# Redesigning a nanobody against an SCP2 domain-containing protein

The target is an SCP2 domain-containing protein from *Vagococcus*: MLEERRKAEMISHELLRYFFTQRTKGIQMSIVFEDNQFVVTVQGEMANSPQDLEDFTWLLSVERDPDLDEYAEGLVGTHHEAEDFALLGIMTDKAEVDFTEGKLTVKLYRAFLFQK

The starting nanobody, numbered sequentially along its chain, is: EVQLVESGGGLVQAGESLRLSCAASGSLSEFSLIGWYRQPPGKQREGVAAIIFQIITNYAESVKGRFAISKANAKNTVYLQMNSLRPEDTAVYYCKVNLSGVAYWGQGTQVTVSS

All structures and binding outcomes here are computed predictions, not laboratory measurements.

## 1. L99T

The first replacement puts threonine at L99 in the binder's CDR3, where leucine has no lasting contact with the target. The change is computed to be neutral, so the starting nanobody remains the current lead. Threonine finds no steady partner either, which probably explains why it matters so little.

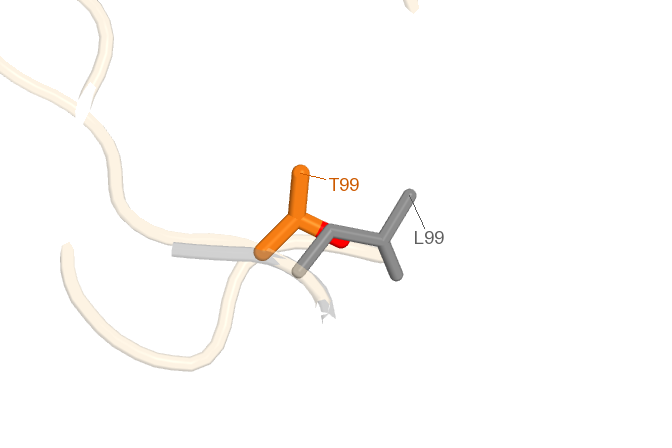
L99T has no target residue near enough to draw; close-ups show the old side chain in gray, the new one in orange and target residues in blue. In every panel, a dashed line is a polar contact in that particular model; a bond that most other predictions lack is treated as absent in the text.

## 2. A50F and N98L

The binder's A50, in CDR2, rests against target W58, while N98 in CDR3 hydrogen-bonds to target E83. With phenylalanine and leucine in their places, the design is far less likely to bind, by the model.

No reliable bound structure emerges. Phenylalanine may be too bulky, and leucine's side chain cannot hydrogen-bond, but either replacement could be responsible.

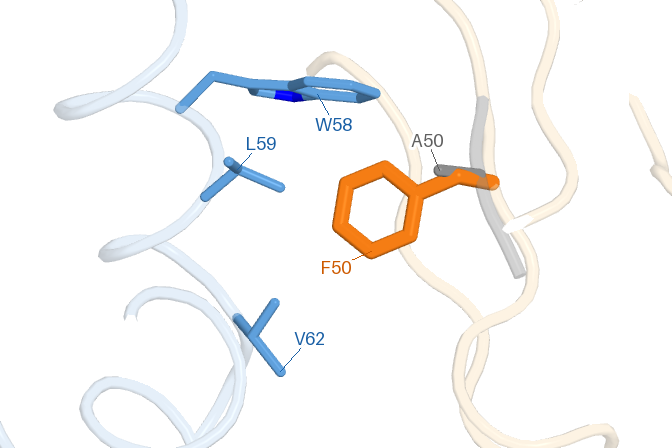
A50F beside target W58, L59 and V62.

## 3. F53L and G101R

In CDR2, F53 lies against target Y71, L75, H79, E83 and L87, with a backbone hydrogen bond to Y71. G101 in CDR3 only grazes target E81. Replacing them with leucine and arginine is computed to be favorable, and this design becomes the current lead.

L53 keeps target H79, E83 and L87, and R101 reaches target H80, although binder N98 loses its packing against E83. A smaller hydrophobic residue may fit more easily, or arginine's reach may help; the pair shares the credit.

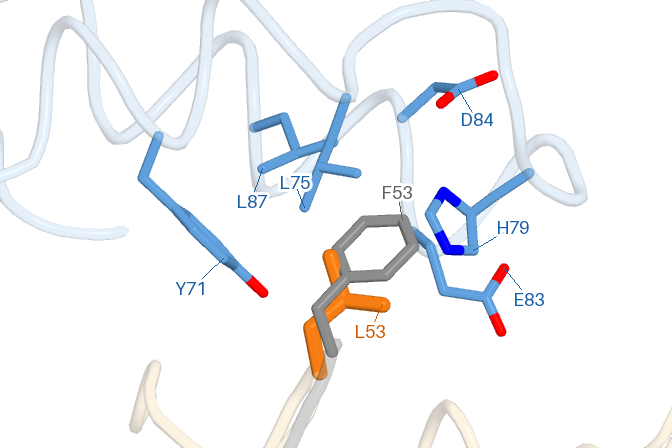
F53L among target Y71, L75, H79, E83, D84 and L87.

## 4. A50P and I52V

Both replacements fall in CDR2, where A50 touches target W58 and I52 touches target E83 and A86. The design is far inferior to the current lead by the score.

Proline and valine keep those partners, and binder N58 gains a hydrogen bond to target S61. However, the hydrogen bonds from binder Y37 to target D55 and from the binder's Y59 backbone to target W58 disappear. Proline may distort the strand, or the shorter valine may shift how the binder sits.

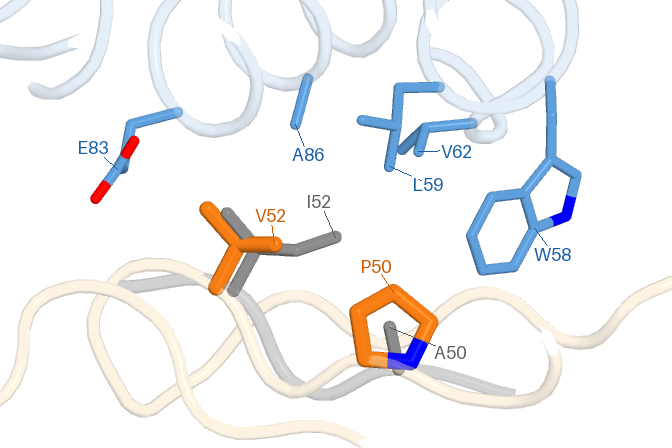
A50P and I52V with target W58, L59, V62, E83 and A86.

## 5. N58H

The binder's N58, in CDR2, hydrogen-bonds to the backbone of target W58 and nestles against W58 and V62. Histidine here is expected to help, and it joins the current lead.

H58 preserves those contacts, adds hydrogen bonds to target W58 and S61, and also leans on S61. Its ring offers both a flat surface and polar nitrogens, which likely suits a patch that mixes hydrophobic side chains with a hydroxyl group.

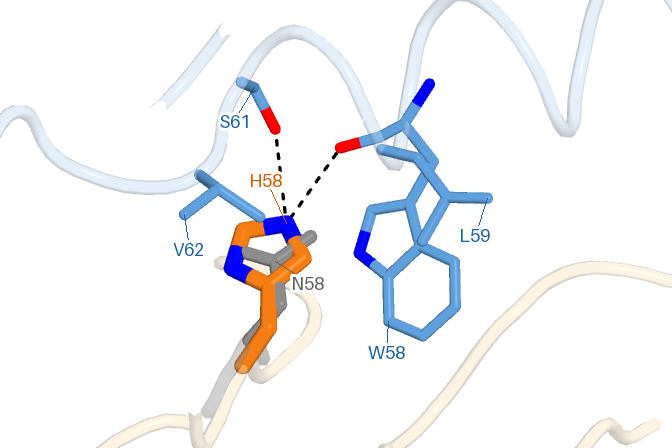
N58H next to target W58, L59, S61 and V62.

## 6. Y59F

The neighboring CDR2 residue, Y59, only brushes target W58 in the current lead. Removing its hydroxyl leaves the design about as likely to bind, by the model, and tyrosine stays. F59 makes a backbone hydrogen bond to W58, an interaction that needs no particular side chain, so the hydroxyl seems dispensable.

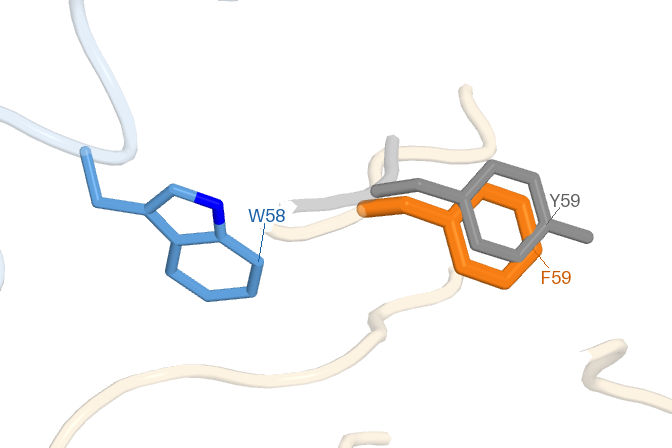
Y59F with target W58.

## 7. L33I

In CDR1, L33 makes glancing contact with target A82 and E83. Swapping it for its isomer, isoleucine, is computed to be strongly unfavorable.

I33 sits more firmly on both residues, but other contacts give way: binder I52 leaves target E83, binder I55 leaves target L68, and binder N98 loses its hydrogen bond to E83. Isoleucine branches right beside the backbone, and bulk there may push the surrounding interface out of register.

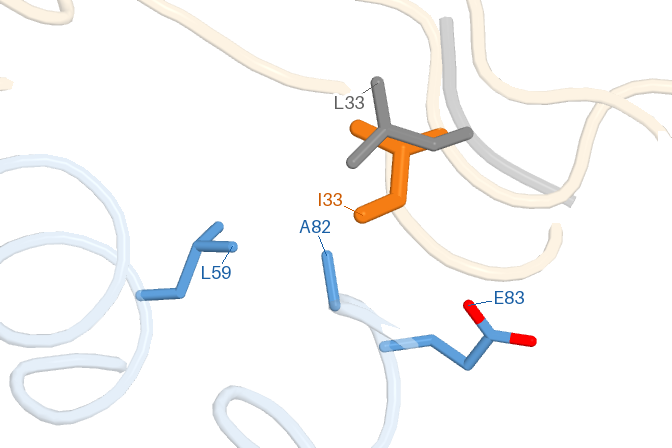
L33I near target L59, A82 and E83.

## 8. Y59L

This design replaces binder Y59, still at the fringe of target W58, with leucine. It is level with the current lead by the score and is not carried forward. Leucine touches W58 just as faintly, suggesting that the aromatic ring contributes little.

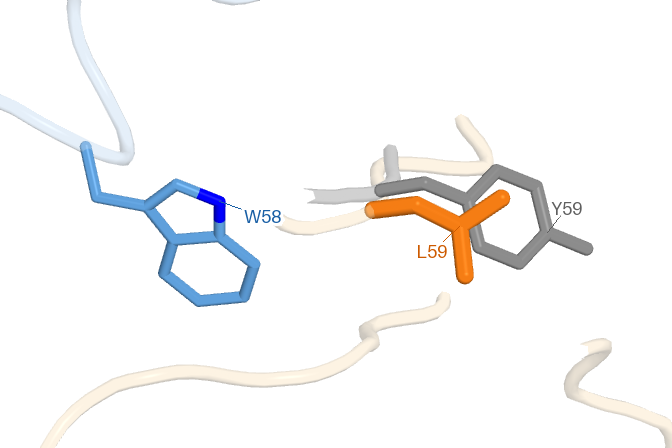
Y59L alongside target W58.

## 9. S32N

S32 in CDR1 sits against target E83 and hydrogen-bonds to it. Asparagine, also polar but larger, is expected to hurt badly.

N32 loses the bond and merely skims target H79. Binder I52 and L53 also come off E83, while binder L33 and I56 pick up target L59 and L68, respectively. Serine's short reach probably places its hydroxyl at the carboxylate while leaving room for its neighbors.

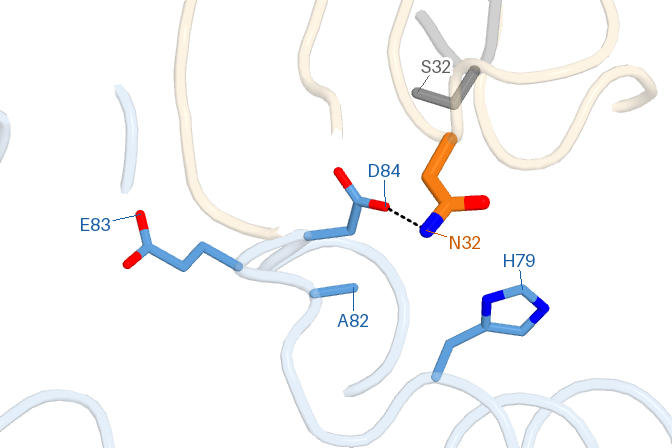
S32N with target H79, A82, E83 and D84.

## 10. L33F

Binder L33, in light contact with target A82 and E83, now becomes phenylalanine. By the model, this design is more likely to bind, and it takes over as the current lead.

F33 settles onto both residues, though binder A50 loosens from target W58 and binder K96 loses its salt bridge to target D55. Isoleucine reaches the same two partners, so shape is the likely difference: a flat ring set farther from the backbone may cover them without displacing the other residues around E83.

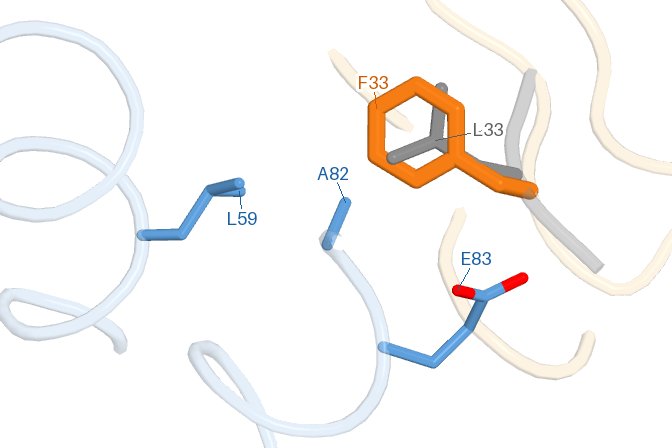
L33F beside target L59, A82 and E83.

## 11. L53K

The binder's L53 rests on target E83 and L87. Introducing a positively charged lysine is computed to be unfavorable.

K53 trades that packing for salt bridges with target E81 and D84. Binder F33 loses target A82, binder A50 regains target W58, and binder R101 moves its hydrogen bond from the backbone of target T78 to that of H79. Charged groups must shed water to pair up, so the salt bridges may not repay the lost hydrophobic contact.

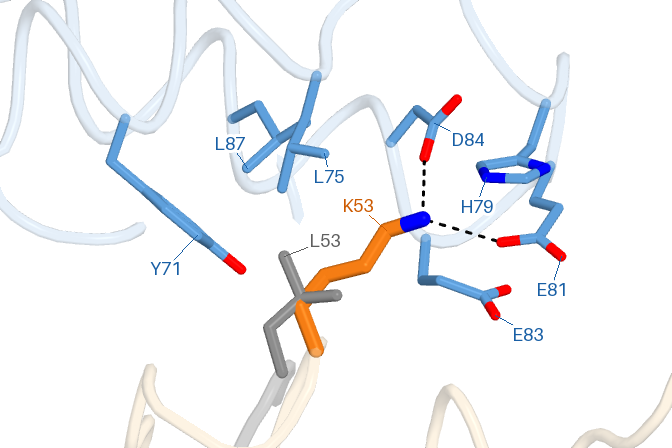
L53K amid target residues including E81, E83, D84 and L87.

## 12. F33V and A50M

Binder F33 covers target A82 and E83, while binder A50 hardly reaches target W58. Shrinking the first to valine and lengthening the second to methionine gives a design that is markedly inferior by the score.

V33 has no stable contact, whereas M50 meets target W58 and L59. Binder I52, I55 and I56 lose target E83, L68 and V62, respectively, with I56 moving to L68. Valine branches like isoleucine and may share its drawback, but crowding by methionine is also plausible.

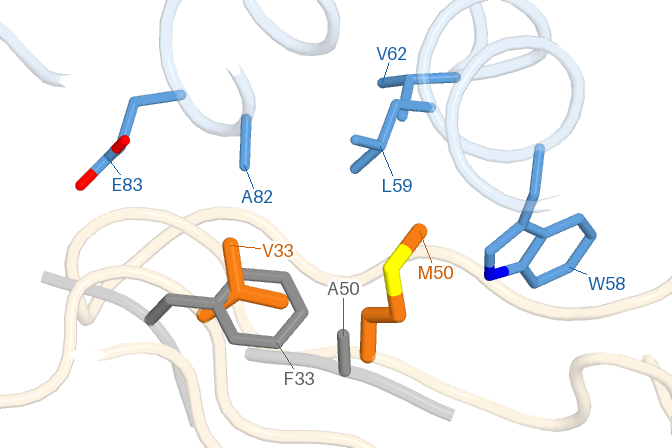
F33V and A50M with target W58, L59, V62, A82 and E83.

## 13. F33L and L53Y

Here binder F33, on target A82 and E83, reverts to leucine, and binder L53, on target E83 and L87, becomes tyrosine. Together they are expected to hurt considerably.

L33 keeps only E83. Y53 spreads across target Y71, L75, H79, E83 and L87, hydrogen-bonding to H79 and, through its backbone, to Y71. Binder A50 and K96 recover their contacts, while binder R101 loses its bond to target T78. Undoing L33F probably costs something, but the contacts do not explain so large a drop.

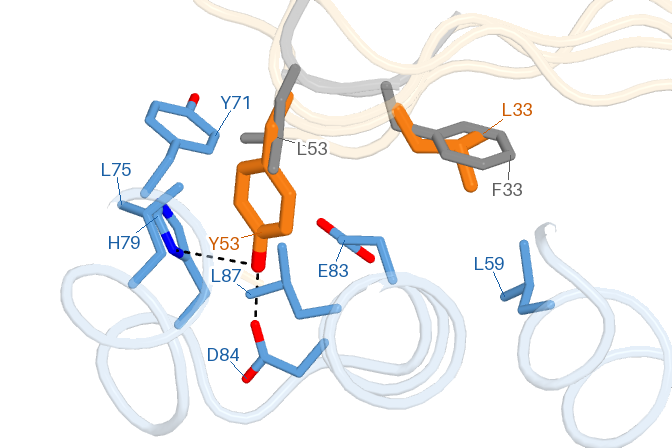
F33L and L53Y with target residues including Y71, L75, H79, E83 and L87.

## 14. S32Y and L53K

Tyrosine replaces binder S32, which hydrogen-bonds to target E83, and lysine replaces binder L53, which touches target E83 and L87. The result is much less likely to bind, by the model.

Y32 touches E83 without the hydrogen bond, and K53 lies against L87 with no salt bridge. Binder K96 pairs with target D55 again, but binder F33, I56 and R101 lose target A82, V62 and T78, respectively. Lysine is already unfavorable alone, and losing serine's bond may compound the cost.

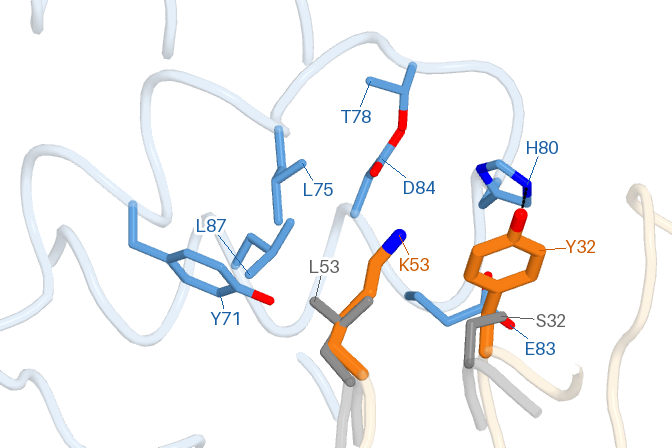
S32Y and L53K near target residues including T78, E83, D84 and L87.

## 15. I52A and Y59Q

In the current lead, I52 presses against target E83 and A86, and Y59 makes a backbone hydrogen bond to target W58. Replacing them with alanine and glutamine is computed to be highly unfavorable.

The model cannot place this binder with confidence. Since binder position 59 tolerates phenylalanine and leucine, the loss of isoleucine's bulk is the likelier cause, although neither replacement is tested alone.

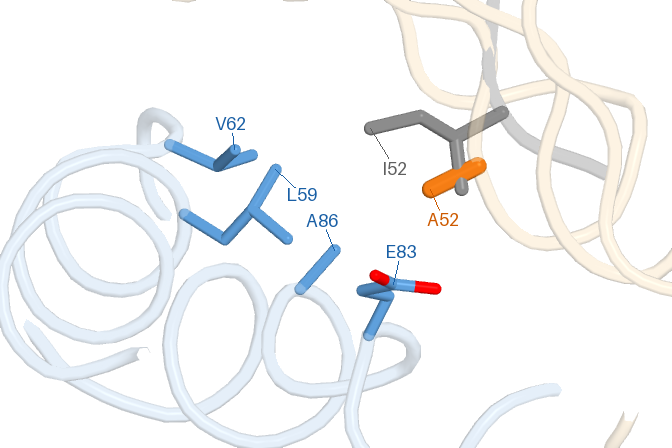
I52A with target L59, V62, E83 and A86.

## 16. S32Y

This time tyrosine is the only replacement, again removing the serine that hydrogen-bonds to target E83. By the score, the design is inferior to the current lead.

Y32 contacts target H79, E83 and L87 and hydrogen-bonds to D84. In the binder's framework, Y37 switches its hydrogen bond from target D55 to E83, and the G47 backbone takes up D55. Binder F33 trades target A82 for L59, and binder I52 leaves E83. The large ring appears to force the nanobody into a different, less suitable position.

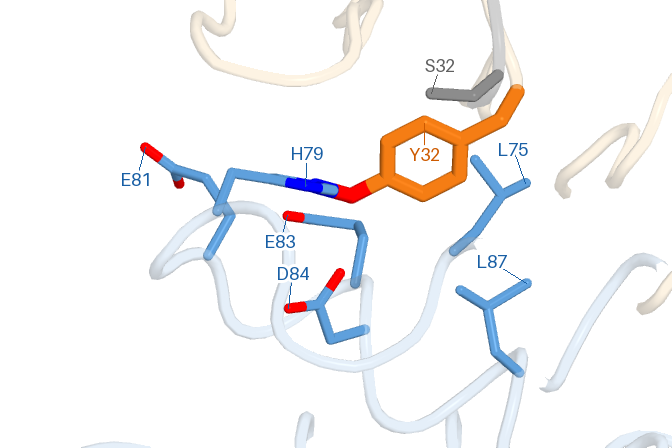
S32Y, with the old binder overlaid on the new pose, near target L75, H79, E81, E83, D84 and L87.

## 17. L53M and N98Y

Binder L53 lies on target E83 and L87, and binder N98 both touches and hydrogen-bonds to E83. Putting methionine and tyrosine in their places is expected to hurt a great deal.

M53 reaches target Y71, L75 and L87 but leaves E83. Y98 lies along target E81, A82 and E83, with its hydrogen bond now going to E81. Among other shifts, binder I52 loses E83 and binder I56 loses target V62. A disrupted grip on E83 is a plausible cause, though it cannot be assigned to one replacement.

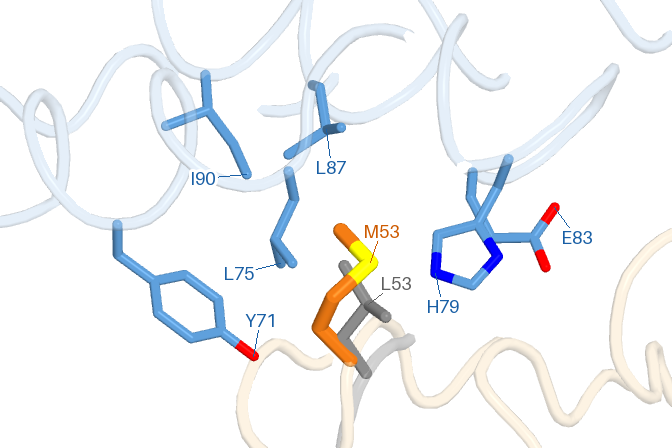
L53M among target Y71, L75, H79, E83, L87 and I90.

## 18. R101N

R101 in CDR3 hydrogen-bonds to the backbone of target T78. The shorter, uncharged asparagine is expected to make little difference, and the current lead stands.

N101 only skirts target T78, H79 and H80, so arginine's bond seems to be worth little. This hints that F53L matters more than G101R in design 3, although the binder has changed since then.

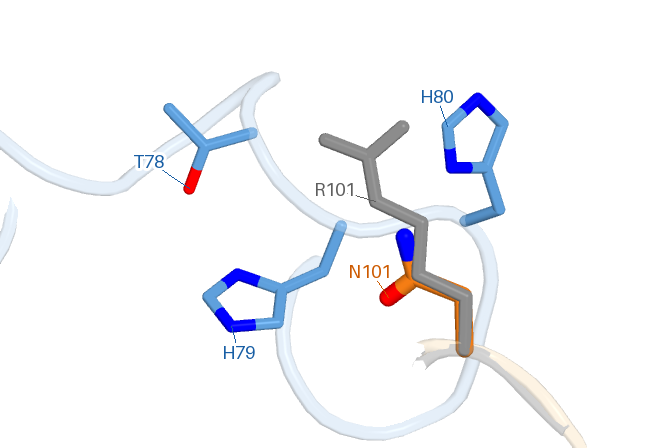
R101N beside target T78, H79 and H80.

## The final design

The best overall is design 10, which carries L33F, F53L, N58H and G101R. By the model, it is far more likely to bind than the starting nanobody, and its interface is predicted with confidence.

Its sequence is: EVQLVESGGGLVQAGESLRLSCAASGSLSEFSFIGWYRQPPGKQREGVAAIILQIITHYAESVKGRFAISKANAKNTVYLQMNSLRPEDTAVYYCKVNLSRVAYWGQGTQVTVSS

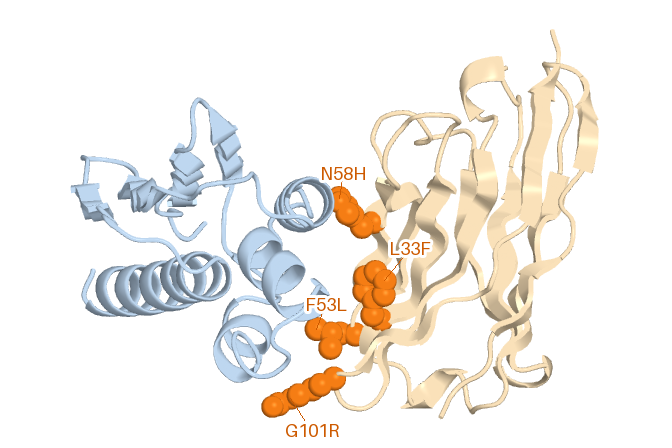
The final complex, with the target in pale blue, the binder in pale orange and the side chains that differ from the start as orange spheres.

## What this target wants from a binder

The predictions favor a close fit around target E83. Small polar side chains at binder S32 and N98 supply hydrogen bonds, while hydrophobic F33, I52 and L53 surround it and extend to target A82, A86 and L87, respectively.

At a second patch, around target W58, S61 and V62, they favor histidine at binder position 58, which both packs and hydrogen-bonds. Binder Y37 and Q44 add hydrogen bonds to target D55 and E54, and binder I55 and I56 cover nearby hydrophobic residues, though none of these four is varied. Binder positions 59, 99 and 101 tolerate the single replacements tried.

The predictions disfavor larger residues at binder position 32, branching next to the backbone at 33 and lysine at 53. Replacing binder A50 or N98, or shortening I52, also looks risky, but that evidence comes only from paired replacements. Above all, they favor preserving the arrangement around target E83 over collecting new contacts at its expense.